The target is the archaeal small ribosomal subunit protein eS6.

Target sequence: MTYRVVISQKDRAMQITVEPNNFLKAFLGKKIGDTIDGGLIGYPGYEFIITGGSDVAGFPMRKDVAGGIKKRILVSKPCTGVRGKRIKKGDRIRILVRGNTITDQIVQVNCVVTKEGKVQLFIDKKEGDADAAPAEGAEAAKDDKKKKKK

Starting binder: HRRMLSRRELRREIERYADRIVYAPLEEIERVLREMRRAIRSRRVSGELREKALLIYAIFRAMWLWKKDEWEEKRENIRLEFQTVIDFLLDQ

Co-folded model of the target and the binder:
């Protein structure tokens, strides 16, 4: 099972893969809004706050659902312009979510930096463009070519 | 002269971007993300609100980059994950 953490600071984010034992030591039993020690995931001196996450099946964590449970909730379907369809305010769908507490079934955690350690997470050169997690797409090379030659 | 946006006004704009990002055709999502970043940077908002909005943008982009293979299948899950982030960072 692969455990991933998204760490965000300023306008940049990165994803790291964390060893299962370290992930569980750092996050098991924590809730959305809890602070965690970055030393357990390789960033000593840092502190992060958990903003959310998702489980192995992709069910998202919800701040307003207590515990580490799965729960089916009613949510309003959004109005989306992309599909060209407006959804009326009464429309609701039932979706499975996870509660606000991290269990061993949570495989992705989103967090933000609240205390910075000595080592910078994001370095200079690509600061304007450095929300780069490793690009799975082919766009990494295109940023260079975007230099208008004129 | 444009006045400063309130937290509530900024939240509404971010929620519109979240919906656009979640439901856009896959080939347009990166463009919508770039538009969102540009809009946040150009808005007249407090430094605190701008920082929070940029964090939200960064998280949205990170989720797109790492979930694109399942995006169409899991759109509603991703929308709720986006909402949790928005609620945490901008809800007061």
């Amino acid at each position: 099972m692969t455990y991933r953490v998204v760490i965000s600071q300023k306008d940049r984010a990165m994803q790291i893969t964390v060893e299962p034992n370290n992930f569980l030591k750092a996050f098991l039993g924590k809730k959305i809004g809890d602070t965690i020690d970055g030393g357990l995931i390789g960033y000593p001196g840092y502190e992060f706050i958990i903003t959310g996450g998702s489980d192995v099946a992709g069910f998202p964590m919800r701040k307003d659902v207590a515990g580490g449970i799965k729960k089916r909730i009613l949510v309003s379907k959004p109005c989306t312009g992309v599909r060209g369809k407006r959804i009326k305010k009464g429309d609701r769908i039932r979706i499975l979510v996870r509660g606000n507490t991290i269990t061993d079934q949570i495989v992705q955690v989103n967090c933000v930096v609240t205390k910075e350690g000595k080592v910078q997470l994001f370095i200079d050169k690509k600061e304007g463009d450095a929300d780069a997690a490793p690009a799975e797409g082919a766009e990494a090379a295109k940023d260079d070519k975007k230099k208008k030659k004129k | 002269h444009r006045r400063m946006l309130s937290r509530r006004e900024l939240r509404r704009e971010i929620e519109r971007y979240a919906d656009r990002i979640v439901y856009a055709p896959l080939e347009e999502i990166e463009r919508v993300l770039r538009e969102m970043r540009r809009a946040i940077r150009s808005r007249r908002v407090s430094g605190e609100l701008r920082e929070k909005a940029l964090l939200i943008y960064a998280i949205f982009r990170a989720m797109w980059l790492w979930k694109k293979d399942e995006w169409e299948e899991k759109r509603e899950n991703i929308r709720l994950e986006f909402q949790t982030v928005i609620d945490f960072l901008l809800d007061q």

Nothing here was tested in the lab: all structures and effects on binding are a model's predictions.

## Trial 1

The starting binder is the first incumbent, or best design so far. Its A58 packs against target D11 and R12, and its M63 grazes target Q108 and N110. Would A to L at position 58 with M to D at position 63 be a step backward?

Result: Yes, predicted binding worsens greatly. No reliable pose emerges, but crowding at 58 or the charge at 63 may be responsible.

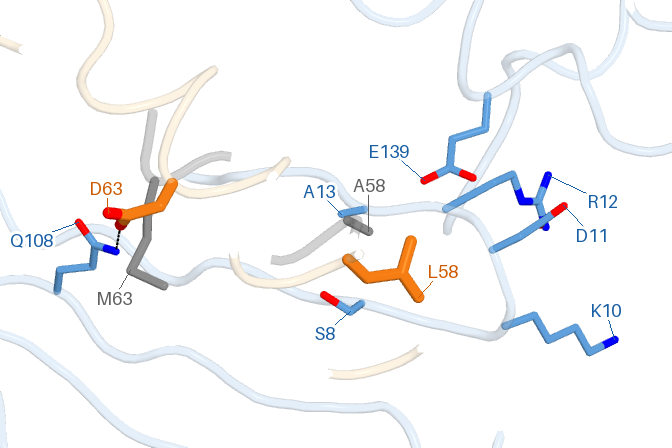
Binder A58L and M63D near target D11, R12 and Q108, with old side chains gray, new ones orange and target residues blue. In every panel, a dashed line is a polar contact in that particular model; only those that persist from model to model count as bonds in the text.

## Trial 2

Binder E51 brushes target K10, while L80 rests on target P60, V75 and I95. With E to L at position 51 and L to I at position 80, will the variant bind worse?

Result: Yes, far worse in the model, and its placement is uncertain. Isoleucine's earlier branching may fit this hydrophobic patch poorly.

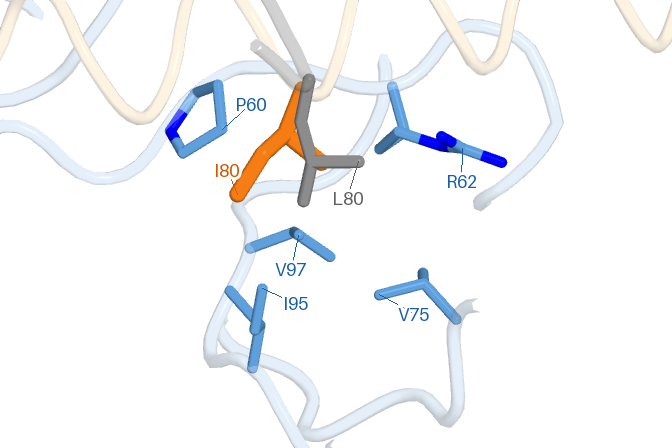
Binder L80I, overlaid on the earlier design's pose, near target P60, V75 and I95.

## Trial 3

Binder N77 lies against target G58 and P60, near L80's patch. Following N to S at position 77 and L to A at position 80, how does binding compare?

Result: It is predicted to be weaker than the incumbent's. S77 keeps only P60, and A80 hardly reaches P60 and I95, suggesting that shorter side chains leave this surface underfilled.

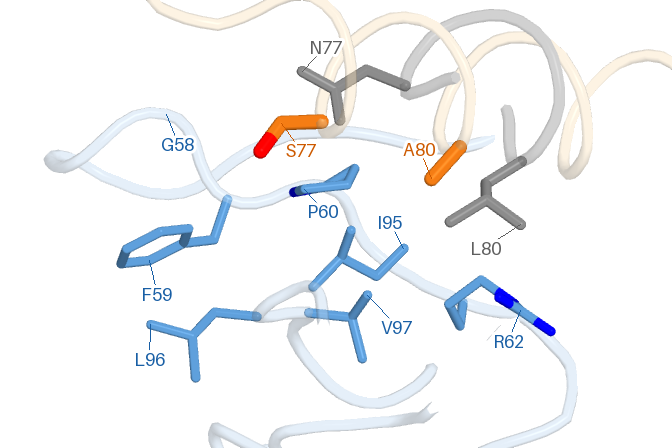
Binder N77S and L80A near target G58, P60 and I95.

## Trial 4

Binder R79 hydrogen-bonds to the backbone of target S76 and leans on P78, while D87 skims target K63. Would R to K at position 79 with D to N at position 87 be a setback?

Result: Yes, computed binding worsens. With no dependable pose, the cause remains open.

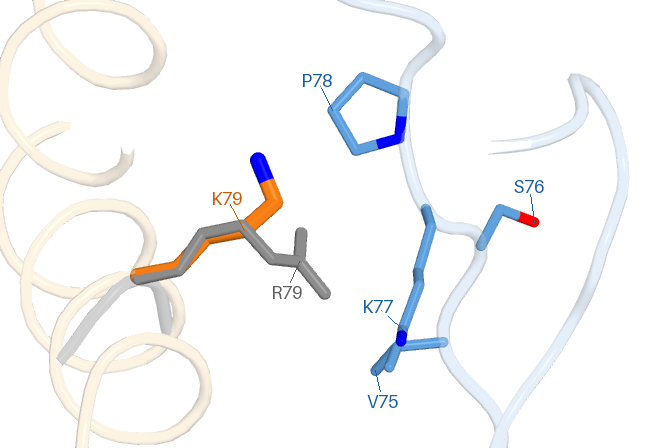
Binder R79K near target S76 and P78.

## Trial 5

Binder R37 forms a salt bridge with target D11, and V85 grazes target T51. Is a variant with R to K at position 37 and V to F at position 85 going to bind worse?

Result: Yes, worse by prediction, with no settled pose. Lysine may bridge less well, or phenylalanine may crowd T51.

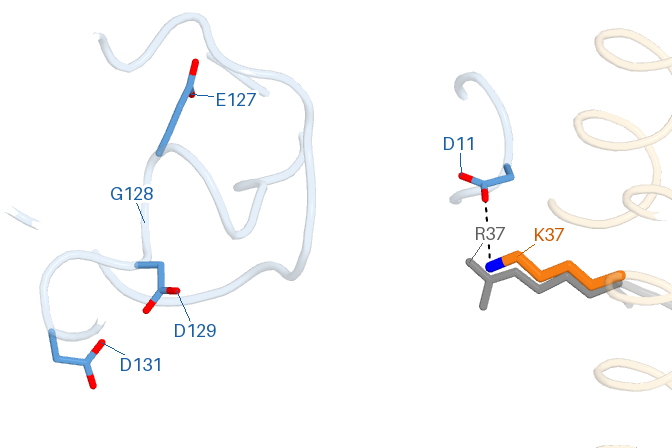
Binder R37K near target D11.

## Trial 6

Binder L55 covers target S8, Q9, K10 and V112, with a backbone hydrogen bond to K10. Binder F88 covers target I32, G33, I49 and T51. After L to Q at position 55 and F to L at position 88, how does the binder compare?

Result: It is expected to bind worse than the incumbent. The pose is uncertain, but both substitutions plausibly weaken hydrophobic packing.

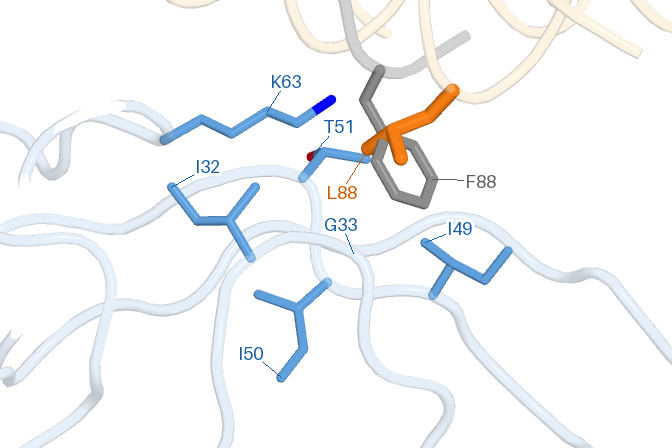
Binder F88L near target I32, G33, I49 and T51.

## Trial 7

Binder I59 sits against target S8, and L65 has no lasting target contact. Would I to L at position 59 with L to E at position 65 be a step backward?

Result: No, a large predicted step forward, and both substitutions enter the incumbent. L59 meets target V6 and N110, and binder V85 settles onto T51. Leucine may fit these strands better, though E65 could contribute without a steady contact.

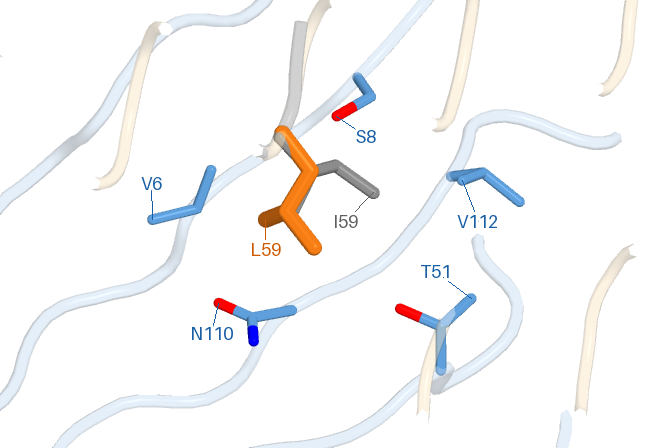
Binder I59L near target V6, S8 and N110.

## Trial 8

Binder Q83 makes no steady contact, and L89 just reaches target T51. With Q to L at position 83 and L to R at position 89, will binding be worse?

Result: Yes, far worse in the model, which finds no convincing pose. A charge beside target T51 and V112 may be costly to bury.

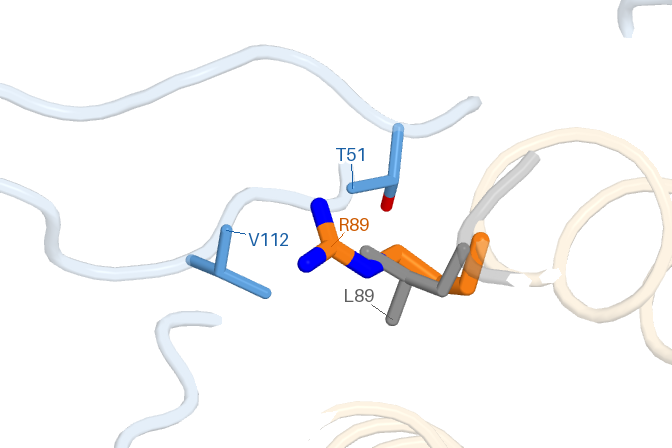
Binder L89R near target T51 and V112.

## Trial 9

Binder A62 lightly touches target V6, A13 and Q15, as L89 does T51. Following A to G at position 62 and L to F at position 89, how does binding compare?

Result: It is predicted to beat the incumbent's, and both substitutions are kept. G62 retains the light contacts, while F89 packs against target T51 and V112, and binder V85 leaves T51. The ring probably fills this site better, though its effect is not isolated.

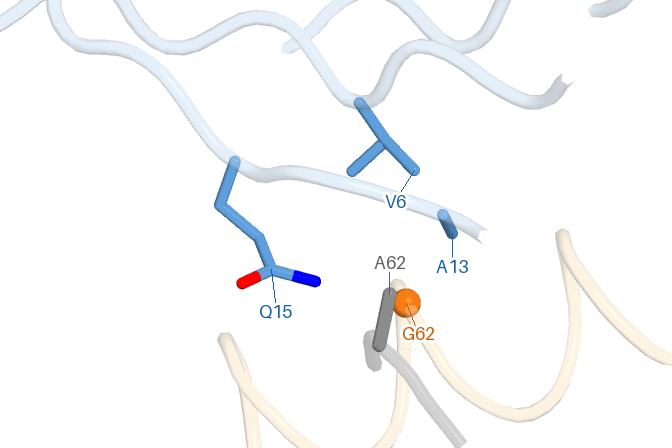
Binder A62G near target V6, A13 and Q15.

## Trial 10

Binder Y23 rests on target P78 and T80, and L59 now lies against target S8, T51 and V112. Would Y to V at position 23 with L to I at position 59 lose ground?

Result: Yes, modelled binding worsens. V23 has no steady contact and I59 only brushes its neighbours, so both may lack the necessary reach.

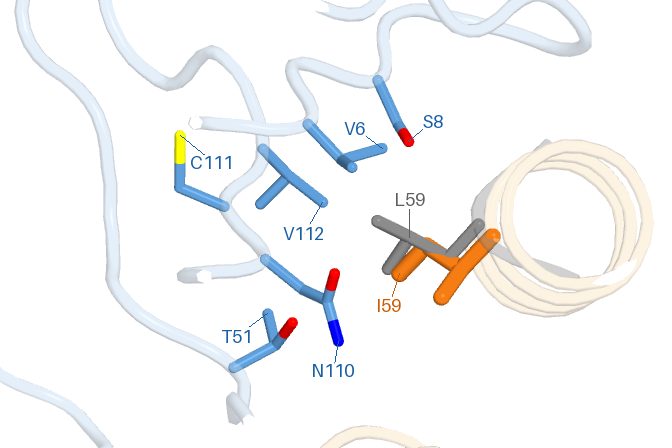
Binder L59I near target S8, T51, N110 and V112.

## Trial 11

Binder W66 spans target R4, V6, Q15, I16 and Q108, and K74 hydrogen-bonds to the backbone of target A57. Will a variant with W to Y at position 66 and K to I at position 74 bind worse?

Result: Yes, it is predicted to. Y66 packs only against Q15, and I74, whose side chain cannot hydrogen-bond, loses contact. Either change could matter.

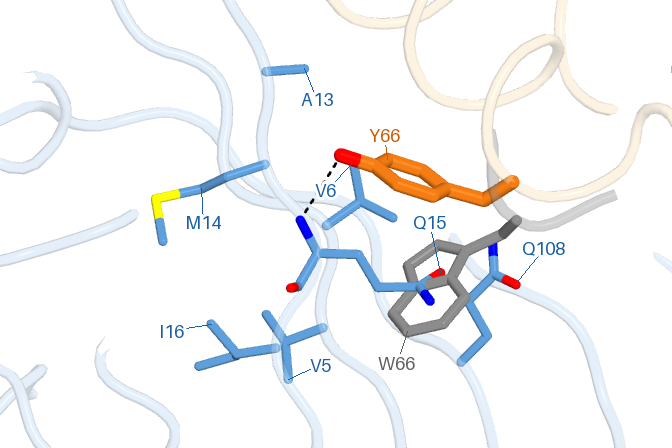
Binder W66Y near target V6, Q15, I16 and Q108.

## Trial 12

The incumbent still has W66 across the target's strands and K74 bonded to target A57. After W to L at position 66 and K to Q at position 74, how does binding compare?

Result: Computed binding is better, and this variant becomes the incumbent. L66 contacts target R4, Q15 and Q108, Q74 preserves the A57 bond, and binder N77 gains target F59. Neither a large ring at 66 nor a charge at 74 seems necessary, but the contacts do not clearly explain the gain.

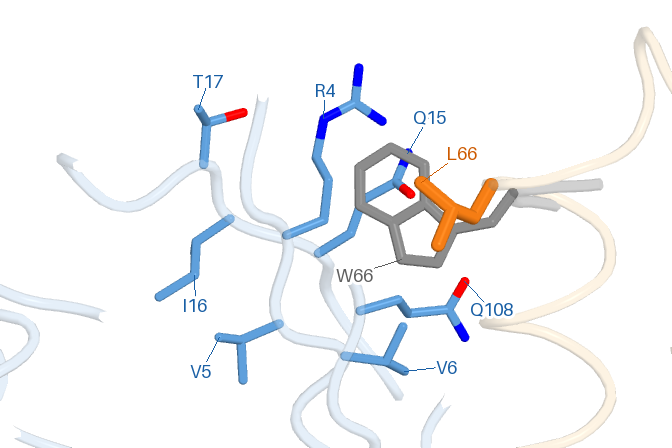
Binder W66L near target R4, Q15 and Q108.

## Trial 13

Binder F89 packs against target T51 and V112, while Q92 has no stable contact. Would F to W at position 89 with Q to N at position 92 be a step backward?

Result: Yes, predicted binding worsens. W89 keeps both partners and N92 grazes target K63, but binder L55 loses target S8. The larger ring may shift the nearby packing.

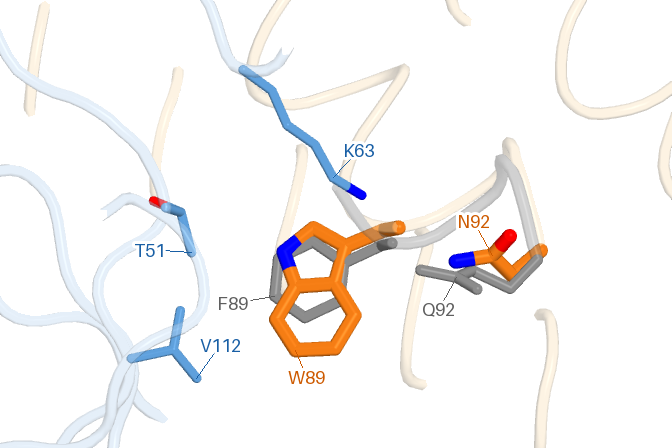
Binder F89W and Q92N near target T51, V112 and K63.

## Trial 14

Binder M63 lies against target N110, and N77 against target G58, F59 and P60. With M to P at position 63 and N to E at position 77, will the variant bind worse?

Result: Yes, far worse by prediction. P63 only skims target Q108, and E77 trades G58 for I95. Proline likely distorts the helix, and glutamate may suit this nonpolar patch poorly.

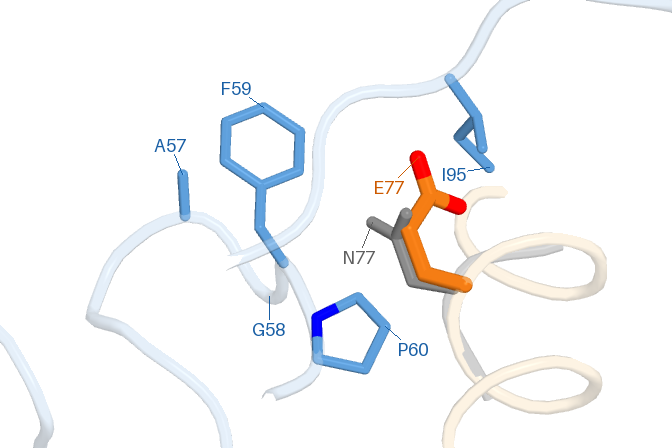
Binder N77E near target G58, F59, P60 and I95.

## Trial 15

Binder R44, in a loop, has no steady contact, and E76 rests on target I93. Following R to S at position 44 and E to D at position 76, how does binding compare?

Result: The model has it comparable, and the incumbent stays. S44 remains free and D76 brushes target C79, I93 and I95, suggesting that neither position contributes much.

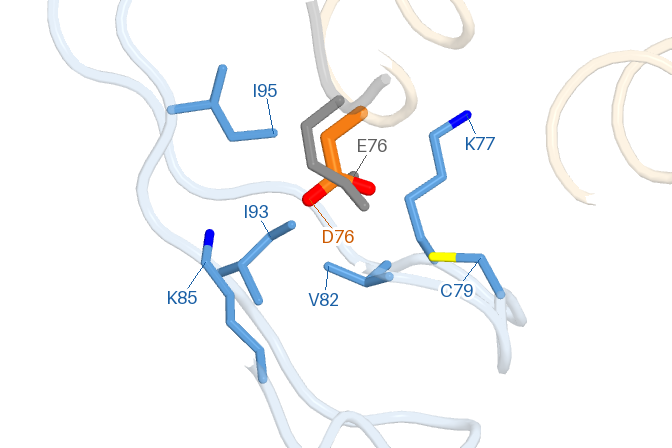
Binder E76D near target C79, I93 and I95.

## Trial 16

Binder L66 contacts target R4, Q15 and Q108, while R79 bonds to target S76 and leans on P78. Would L to V at position 66 with R to M at position 79 be a setback?

Result: No, the prediction is more like standing still, and the incumbent remains. V66 loses R4, and M79 exchanges its predecessor's contacts for target G81. Binder D19 gains a salt bridge to target R83, and binder Y23 packs there too, perhaps compensating.

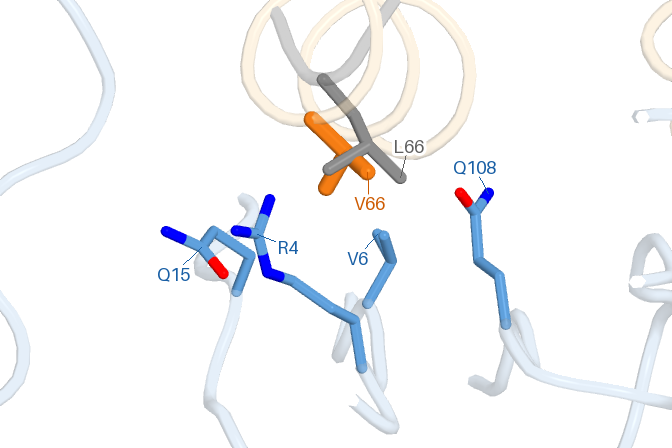
Binder L66V near target R4, Q15 and Q108.

## What the predictions favor

The best design comes from trial 12 and carries I59L, A62G, L65E, W66L, K74Q and L89F. It is predicted to bind far better than the start, with a confidently modelled interface.

Final binder: HRRMLSRRELRREIERYADRIVYAPLEEIERVLREMRRAIRSRRVSGELREKALLIYALFRGMWELKKDEWEEQRENIRLEFQTVIDFFLDQ

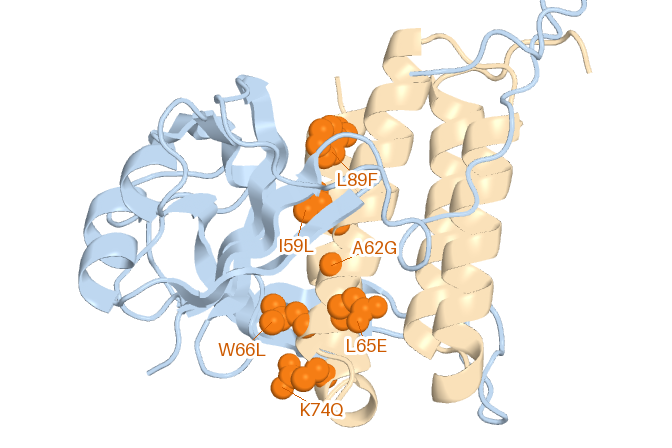
The final complex, with the target pale blue, the binder pale orange and side chains that differ from the start as orange spheres.

Because substitutions came in pairs, each position's preference is an inference. The predictions favor well-fitted hydrophobic side chains on the binder's third and fourth helices. These are leucines at 55 and 59 around target S8 and V112, leucine at 80 against target P60, V75 and I95, and phenylalanines at 88 and 89 around target T51. Small residues suit binder 58 and 62, methionine suits 63, and a medium aliphatic residue is enough at 66.

Polar contacts complete the modelled interface. Binder R37 and R41 pair with target D11, Q74 and T84 bond to the backbone of target A57 and M61, and E81 bonds to target Q108 and N110. A neutral asparagine at binder 77 fits against target G58 to P60, while binder 44 and 76 appear tolerant.

The predictions argue against isoleucine at binder 59 or 80, smaller side chains at 23, 80 or 88, and arginine or tryptophan at 89. They also disfavor aspartate or proline at 63, glutamate at 77, and a side chain at 74 that cannot hydrogen-bond.